Substitutions in a minibinder against a Roadblock/LAMTOR2 domain protein

The starting design was a helical, 68-residue minibinder set against a Roadblock/LAMTOR2 domain-containing protein from an unclassified Nitrososphaerota. All structures and binding effects described here were computed, and none was measured.

Target sequence: MTDDKVTISRVQRHLTCPQVTMVIDKQGSIIECQITESIGKIIDLSELTYIAKLVSLRYDVAQFHAILDGLQMTINIFKHVLTLTTFLNDGKLLIVIVPKNVNLFDLINAGEDVIGIEAFPPNRLAEK

Starting binder: SFMDLAVEAAKEAKNDEDMVKRLRDLFEREGKSENGFRVILNLFFGRFDEAEKVFRKMPLEEIDSLFQ

The predicted pose of the binder on its target:
């Protein structure tokens, strides 16, 4: 199982709702994706490529605002959906899109599992 | 990468007008499209709805050039 498929399966352990879960490379290309068919009723699935690339550019620009040192994830609330975006260790992005009625903490927990509950790199002393 | 240069240019700007000028010069120097410039400028100013409107009209080739 590839690392990107493992990433998607970690999200699916936390979220049983209809969803788009996709891994985006450094060029804004979708390299792994799992889509629940029924989410197409609330999301135009033909636009996923544009969504992936626009989110990637928005995150590149976020370096301009990096006063707070180390953005790990964002949650966005839209009219009909919630989205989670997080940085993966290898310079990739994870994007998860779910219906707005999903429990926000389930979405956050999925993101934390993907980036690790011990997420910050300076915990080198714990590795002894 | 091109976006690293764009972020660096924005950080060096003295004010908003200087930032627009620096980004425009960068886009022209690197041969990026006017629509690409408008998308990135709106992202820097936090105008996400405006950036998306321009972005949706761009061919993928112009979008992909921003990642080079």
């Amino acid at each position: 199982m590839t690392d990107d498929k493992v990433t998607i399966s970690r999200v699916q352990r936390h979220l049983t709702c209809p969803q788009v879960t996709m891994v985006i490379d450094k060029q804004g290309s979708i390299i792994e994706c799992q889509i629940t068919e029924s989410i197409g009723k609330i999301i135009d699935l033909s636009e996923l490529t544009y969504i992936a690339k626009l989110v990637s550019l928005r995150y590149d620009v976020a370096q301009f605002h990096a006063i707070l040192d180390g953005l790990q994830m964002t949650i966005n609330i839209f009219k009909h959906v919630l989205t989670l975006t997080t940085f993966l260790n290898d310079g990739k992005l994870l994007i998860v899109i779910v219906p707005k009625n999903v429990n926000l903490f389930d979405l956050i927990n999925a993101g934390e599992d993907v980036i690790g509950i011990e997420a910050f790199p300076p915990n080198r002393l714990a590795e002894k | 990468s091109f976006m690293d240069l764009a972020v660096e240019a924005a950080k060096e700007a003295k004010n908003d007008e200087d930032m627009v000028k620096r980004l425009r010069d960068l886009f022209e120097r690197e041969g990026k499209s006017e629509n690409g410039f408008r998308v990135i400028l709106n992202l820097f100013f936090g105008r996400f709805d405006e950036a998306e409107k321009v972005f949706r009209k761009m061919p993928l080739e112009e979008i992909d050039s921003l990642f080079q």

Binder helix 1 lay against target L57, D60, Q63 and F64, and helix 3 covered target L57, R58, V61 and F64. Helices 4 and 5 gathered around target Y50, K53 and L54, with binder F67 reaching the target loop at Q27 and G28. Each round modified the template, meaning the best design so far. Residues belong to the binder unless marked as the target's.

Round 1 tried F48D+F67K, which was predicted to stabilize the complex. In helix 5, F67 had rested against target Q27, G28, K53, S56 and L57. K67 formed a salt bridge with target D60 and hydrogen bonds to target S56 and the K26 backbone. In helix 4, D48 only grazed target R58, where F48 had packed. Neither substitution could be credited alone, and both entered the template.

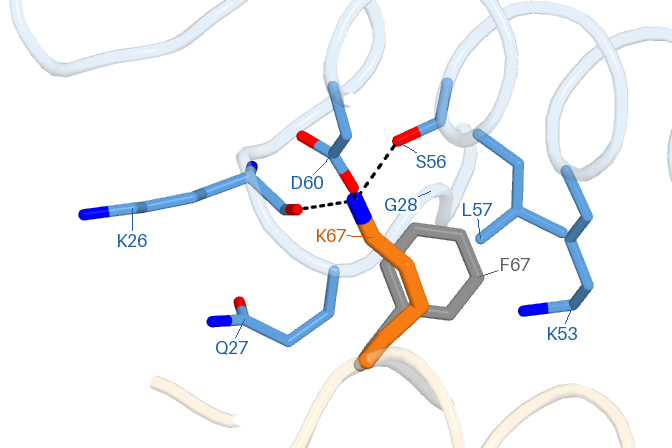
F67K near target K26, Q27, S56 and D60, with the old side chain gray, the new one orange and target residues blue. These views use one predicted model apiece and draw its polar contacts as dashes; the text follows the consensus of the predictions, so the two can differ.

With E52Y+F55L in round 2, predicted affinity was higher. E52 had touched target Y50 and L54, whereas Y52 spread across target E47, Y50, I51 and L54 and hydrogen-bonded to that glutamate. The smaller L55 kept target K53 and L54 but gave up Y50 and L57. A ring plausibly suited this largely nonpolar patch better than an acid. Both helix 4 substitutions were kept.

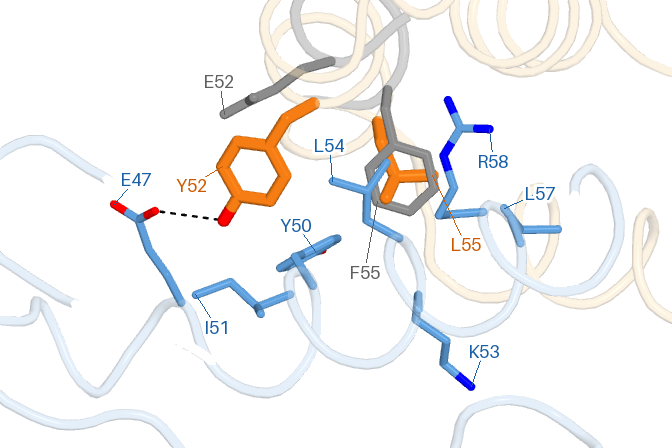
E52Y+F55L beside target E47, Y50, I51, K53 and L54.

Round 3, L43P+I63T, was predicted to be very harmful. L43 had nestled among target L54, L57, R58 and V61, and I63 against target Y50 and K53. The variant could not be placed reliably. Proline may have distorted helix 3, though threonine also removed nonpolar bulk.

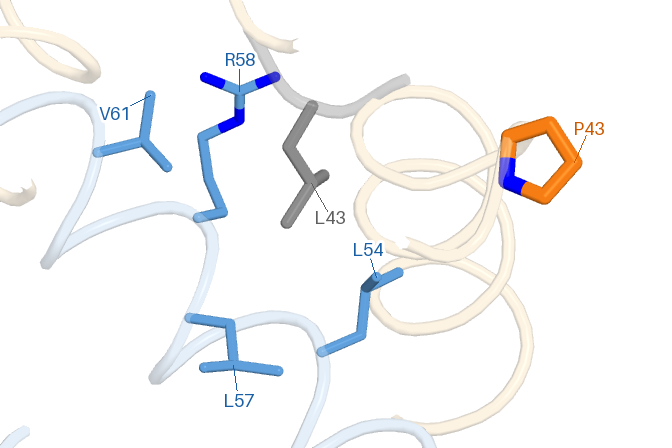
L43P laid onto the template's pose, with target L54, L57, R58 and V61.

Round 4 made the reversion Y52E, which was expected to hurt. Glutamate retained only target L54, losing the E47 hydrogen bond and the wider packing. This showed that the tyrosine mattered in its own right, and it stayed.

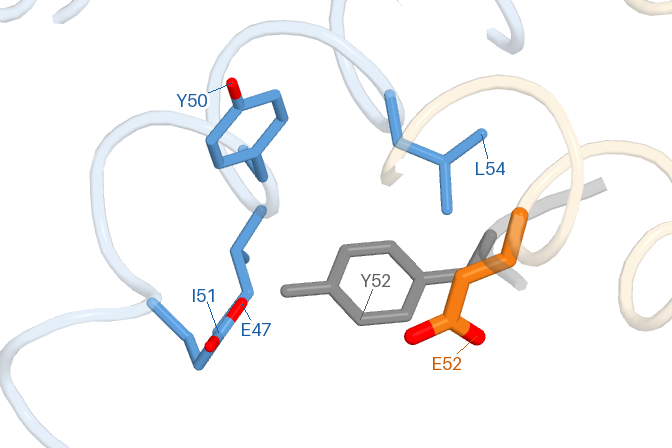
Y52E next to target E47, Y50, I51 and L54.

R56K, in round 5, was predicted to be harmless. Lysine lay on target Y50 as arginine had and added a salt bridge to target E47. The extra pairing brought no evident benefit, so the template kept R56.

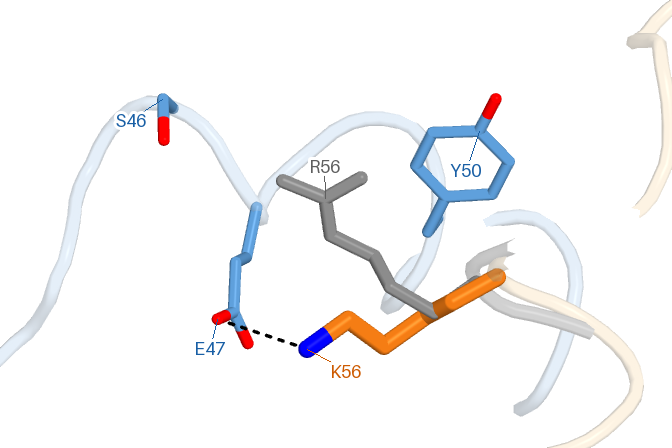
R56K with target S46, E47 and Y50.

In round 6, F44T was predicted to be helpful. F44, in helix 3, had leaned on target V61, while threonine met target F64 and made a backbone hydrogen bond to target H65. M3 and A6 also gained target F64, and K11 left that ring for a salt bridge with target D69, although M3 and I40 lost target L57. The smaller side chain may have let helix 1 settle differently. T44 joined the template.

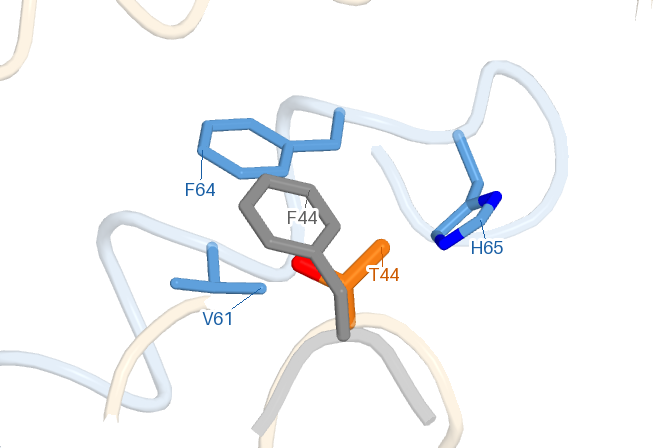
F44T beside target V61, F64 and H65.

Round 7 introduced M19A+D64Y, and predicted affinity was much lower. Alanine in helix 2 lost methionine's contact with target H65. Tyrosine in helix 5 traded a salt bridge with target K53 for a glancing touch on target Q27. The K11 salt bridge and T44 hydrogen bond also disappeared. Either substitution could have been responsible.

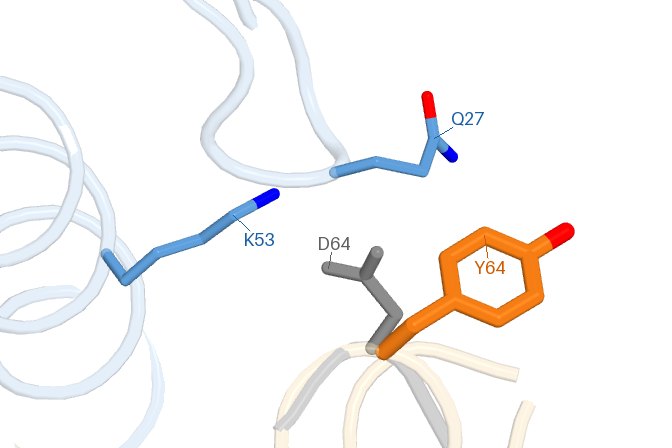
D64Y near target Q27 and K53.

Round 8 repeated Y52E on the T44 template, where it was predicted to destabilize the complex. Glutamate made no lasting target contact, and L55 slipped off target K53. Tyrosine was thus preferred in both backgrounds.

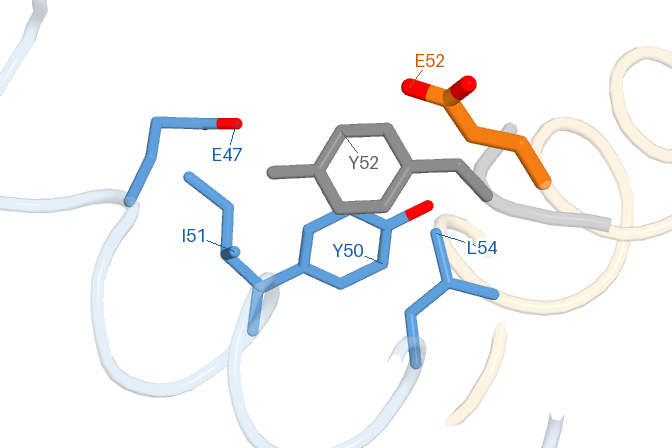
Y52E with target E47, Y50, I51 and L54.

K11G+L55E, in round 9, was expected to hurt badly. No dependable binding arrangement emerged. Glycine removed the side chain that paired with target D69 and may have loosened helix 1, while glutamate put a charge where leucine had covered target K53 and L54.

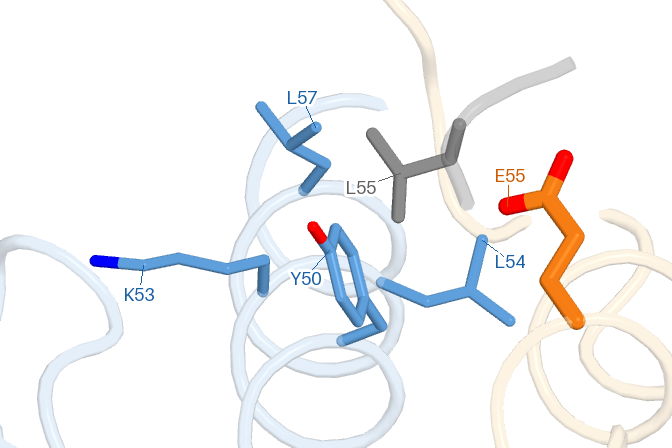
L55E superimposed on the template's pose, with target Y50, K53, L54 and L57.

Round 10 tested D48E+K67F, and predicted affinity was essentially unchanged. E48 preserved the salt bridge that D48 by now made with target R58, and also touched target L54. F67 exchanged lysine's polar bonds for its original packing. Position 67 therefore seemed to accept either solution, unless the two substitutions offset each other. The template kept D48 and K67.

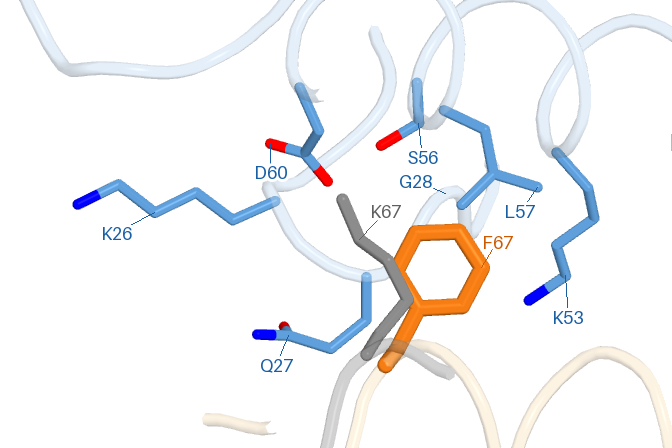
K67F among target Q27, G28, K53, S56, L57 and D60.

In round 11, L23E was predicted to be harmful. This helix 2 position still touched target F64, but the links from K11 to target D69 and from T44 to target H65 were lost. A carboxylate probably fitted poorly in the nonpolar cluster around the ring.

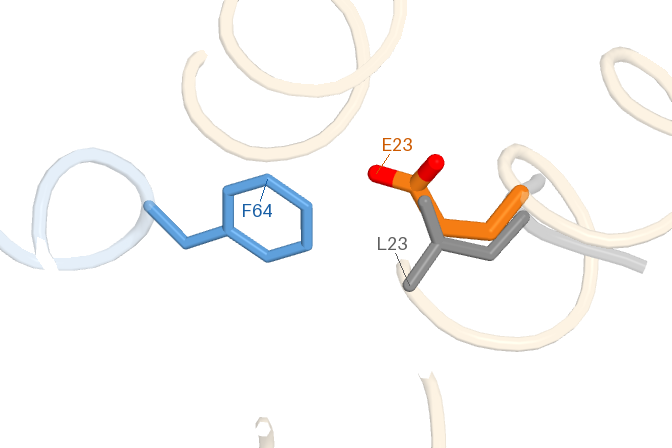
L23E beside target F64.

Round 12 paired A10R+L43H and was predicted to destabilize the complex severely. R10 gave up alanine's fit against target F64 for a hydrogen bond to the target V61 backbone. H43 bonded to the target L54 backbone but lost target V61 and the backbone bond to target R58. M3, K11 and M19 lost contacts too. The new hydrogen bonds apparently could not replace close nonpolar packing.

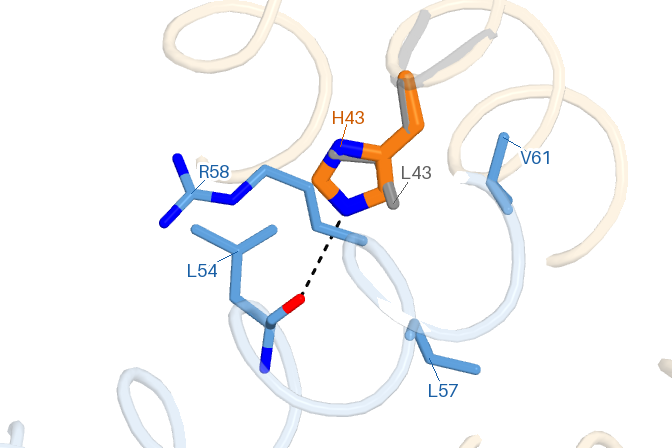
L43H among target L54, L57, R58 and V61.

D64E, in round 13, was predicted to be neutral and was not adopted. The longer acid only brushed target K53, suggesting that the aspartate's salt bridge contributed little.

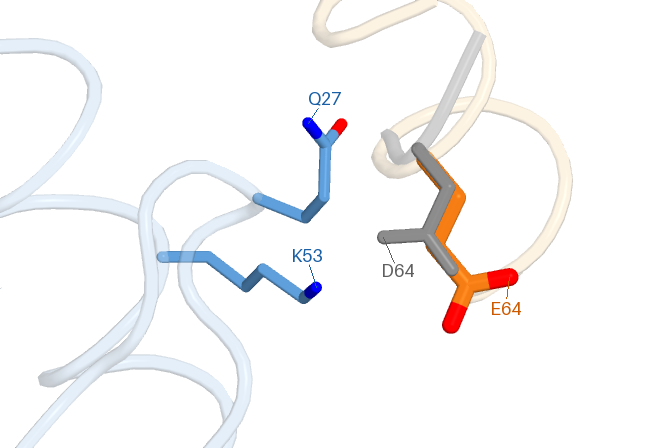
D64E near target Q27 and K53.

With R56E+I63E in round 14, predicted affinity was far lower. R56 had packed against target Y50, and I63 against target Y50 and K53, but the glutamates hardly reached either. The K11 salt bridge and the backbone bonds of L43 and T44 also vanished. Lost cover over target Y50, perhaps with repulsion from target E47, was a plausible cause.

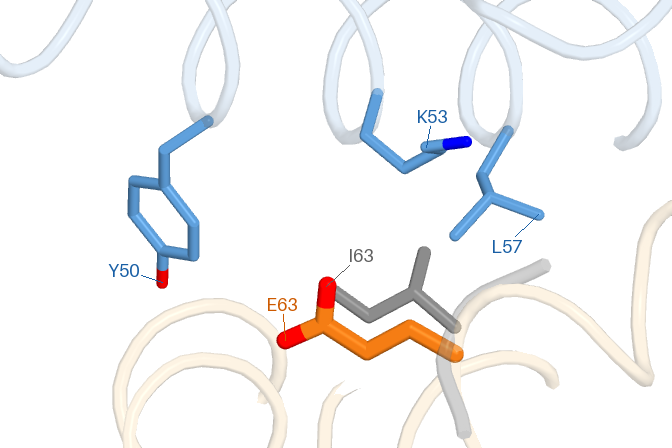
I63E with target Y50, K53 and L57.

Round 15, A10S+L55E, was predicted to be strongly harmful. The complex was too uncertain for contacts to be read. Both substitutions made nonpolar sites polar, one facing target F64 and the other target K53 and L54. As in round 9, suspicion fell on L55E, but it was not tested alone.

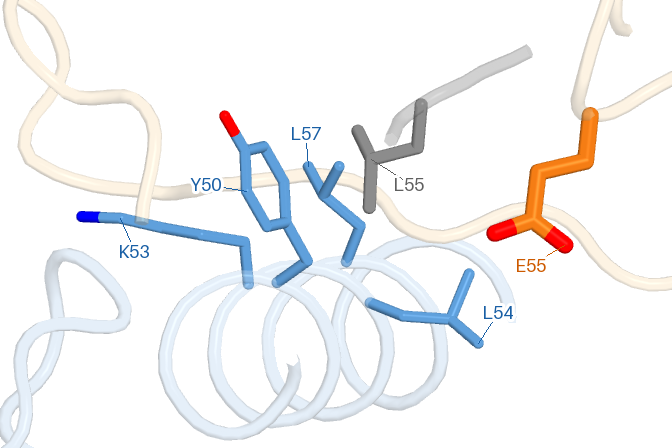
L55E overlaid on the template's pose, near target Y50, K53, L54 and L57.

In round 16, L55F+L66K was expected to hurt greatly. F55 added contact with target Y50, but K66 lost leucine's hold on target L57, and K67 lost its bond to the target K26 backbone. Since earlier templates had accommodated F55, the charge at 66 seemed the likelier cause, though this was not isolated.

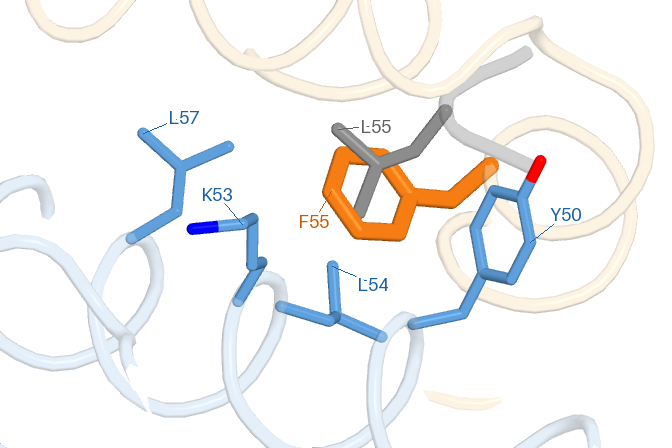
L55F beside target Y50, K53, L54 and L57.

Round 17 tried T44W+K67Y, and predicted affinity was lower. Tryptophan spread over target V61, F64 and H65 without threonine's backbone bond, while K11 and M19 lost their partners. Tyrosine kept the hydrogen bond to target S56 but not the links to target K26 and D60. Bulk at 44 may again have been unfavorable, although either substitution could have contributed.

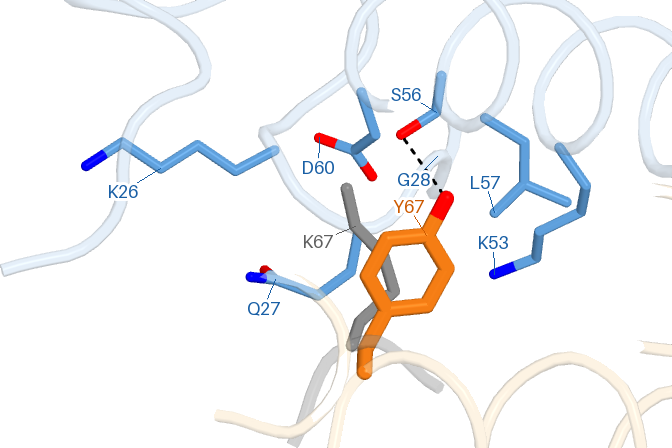
K67Y near target K26, Q27, S56, L57 and D60.

The best design was the template from round 6, carrying F44T+F48D+E52Y+F55L+F67K. Its predicted affinity was far higher than that of the start, and its interface was modelled with confidence.

Final binder: SFMDLAVEAAKEAKNDEDMVKRLRDLFEREGKSENGFRVILNLTFGRDDEAYKVLRKMPLEEIDSLKQ

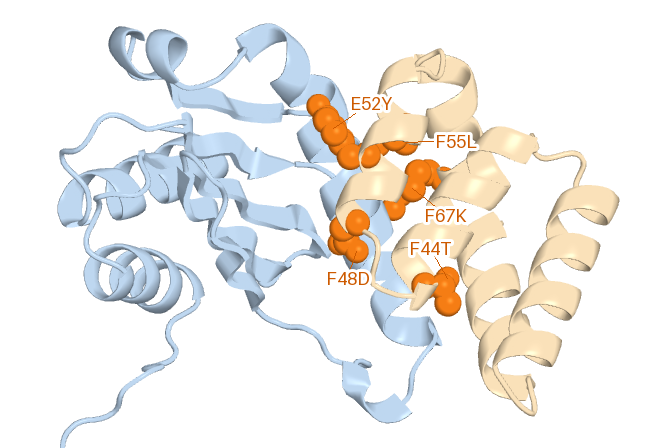
The final complex, with the target pale blue, the binder pale orange and side chains that differ from the start as orange spheres.

For this target, the predictions favor nonpolar cover along the surface running from its Y50 to its F64. On the binder, that means A10 and L23 around target F64, L43 in the middle, L55 and I63 around target K53, and L66 on target L57, though most of these were tested only in pairs. The clearest single preferences are tyrosine over glutamate at 52, threonine over phenylalanine at 44, and leucine over glutamate at 23.

At the edges, the favored designs place an acid at 48 near target R58 and lysine at 11 near target D69. They tolerate arginine or lysine at 56, either acid at 64, and apparently lysine or phenylalanine at 67. The predictions argue against charges at the nonpolar positions, proline or glycine within the contact helices, and giving up central packing to gain a hydrogen bond.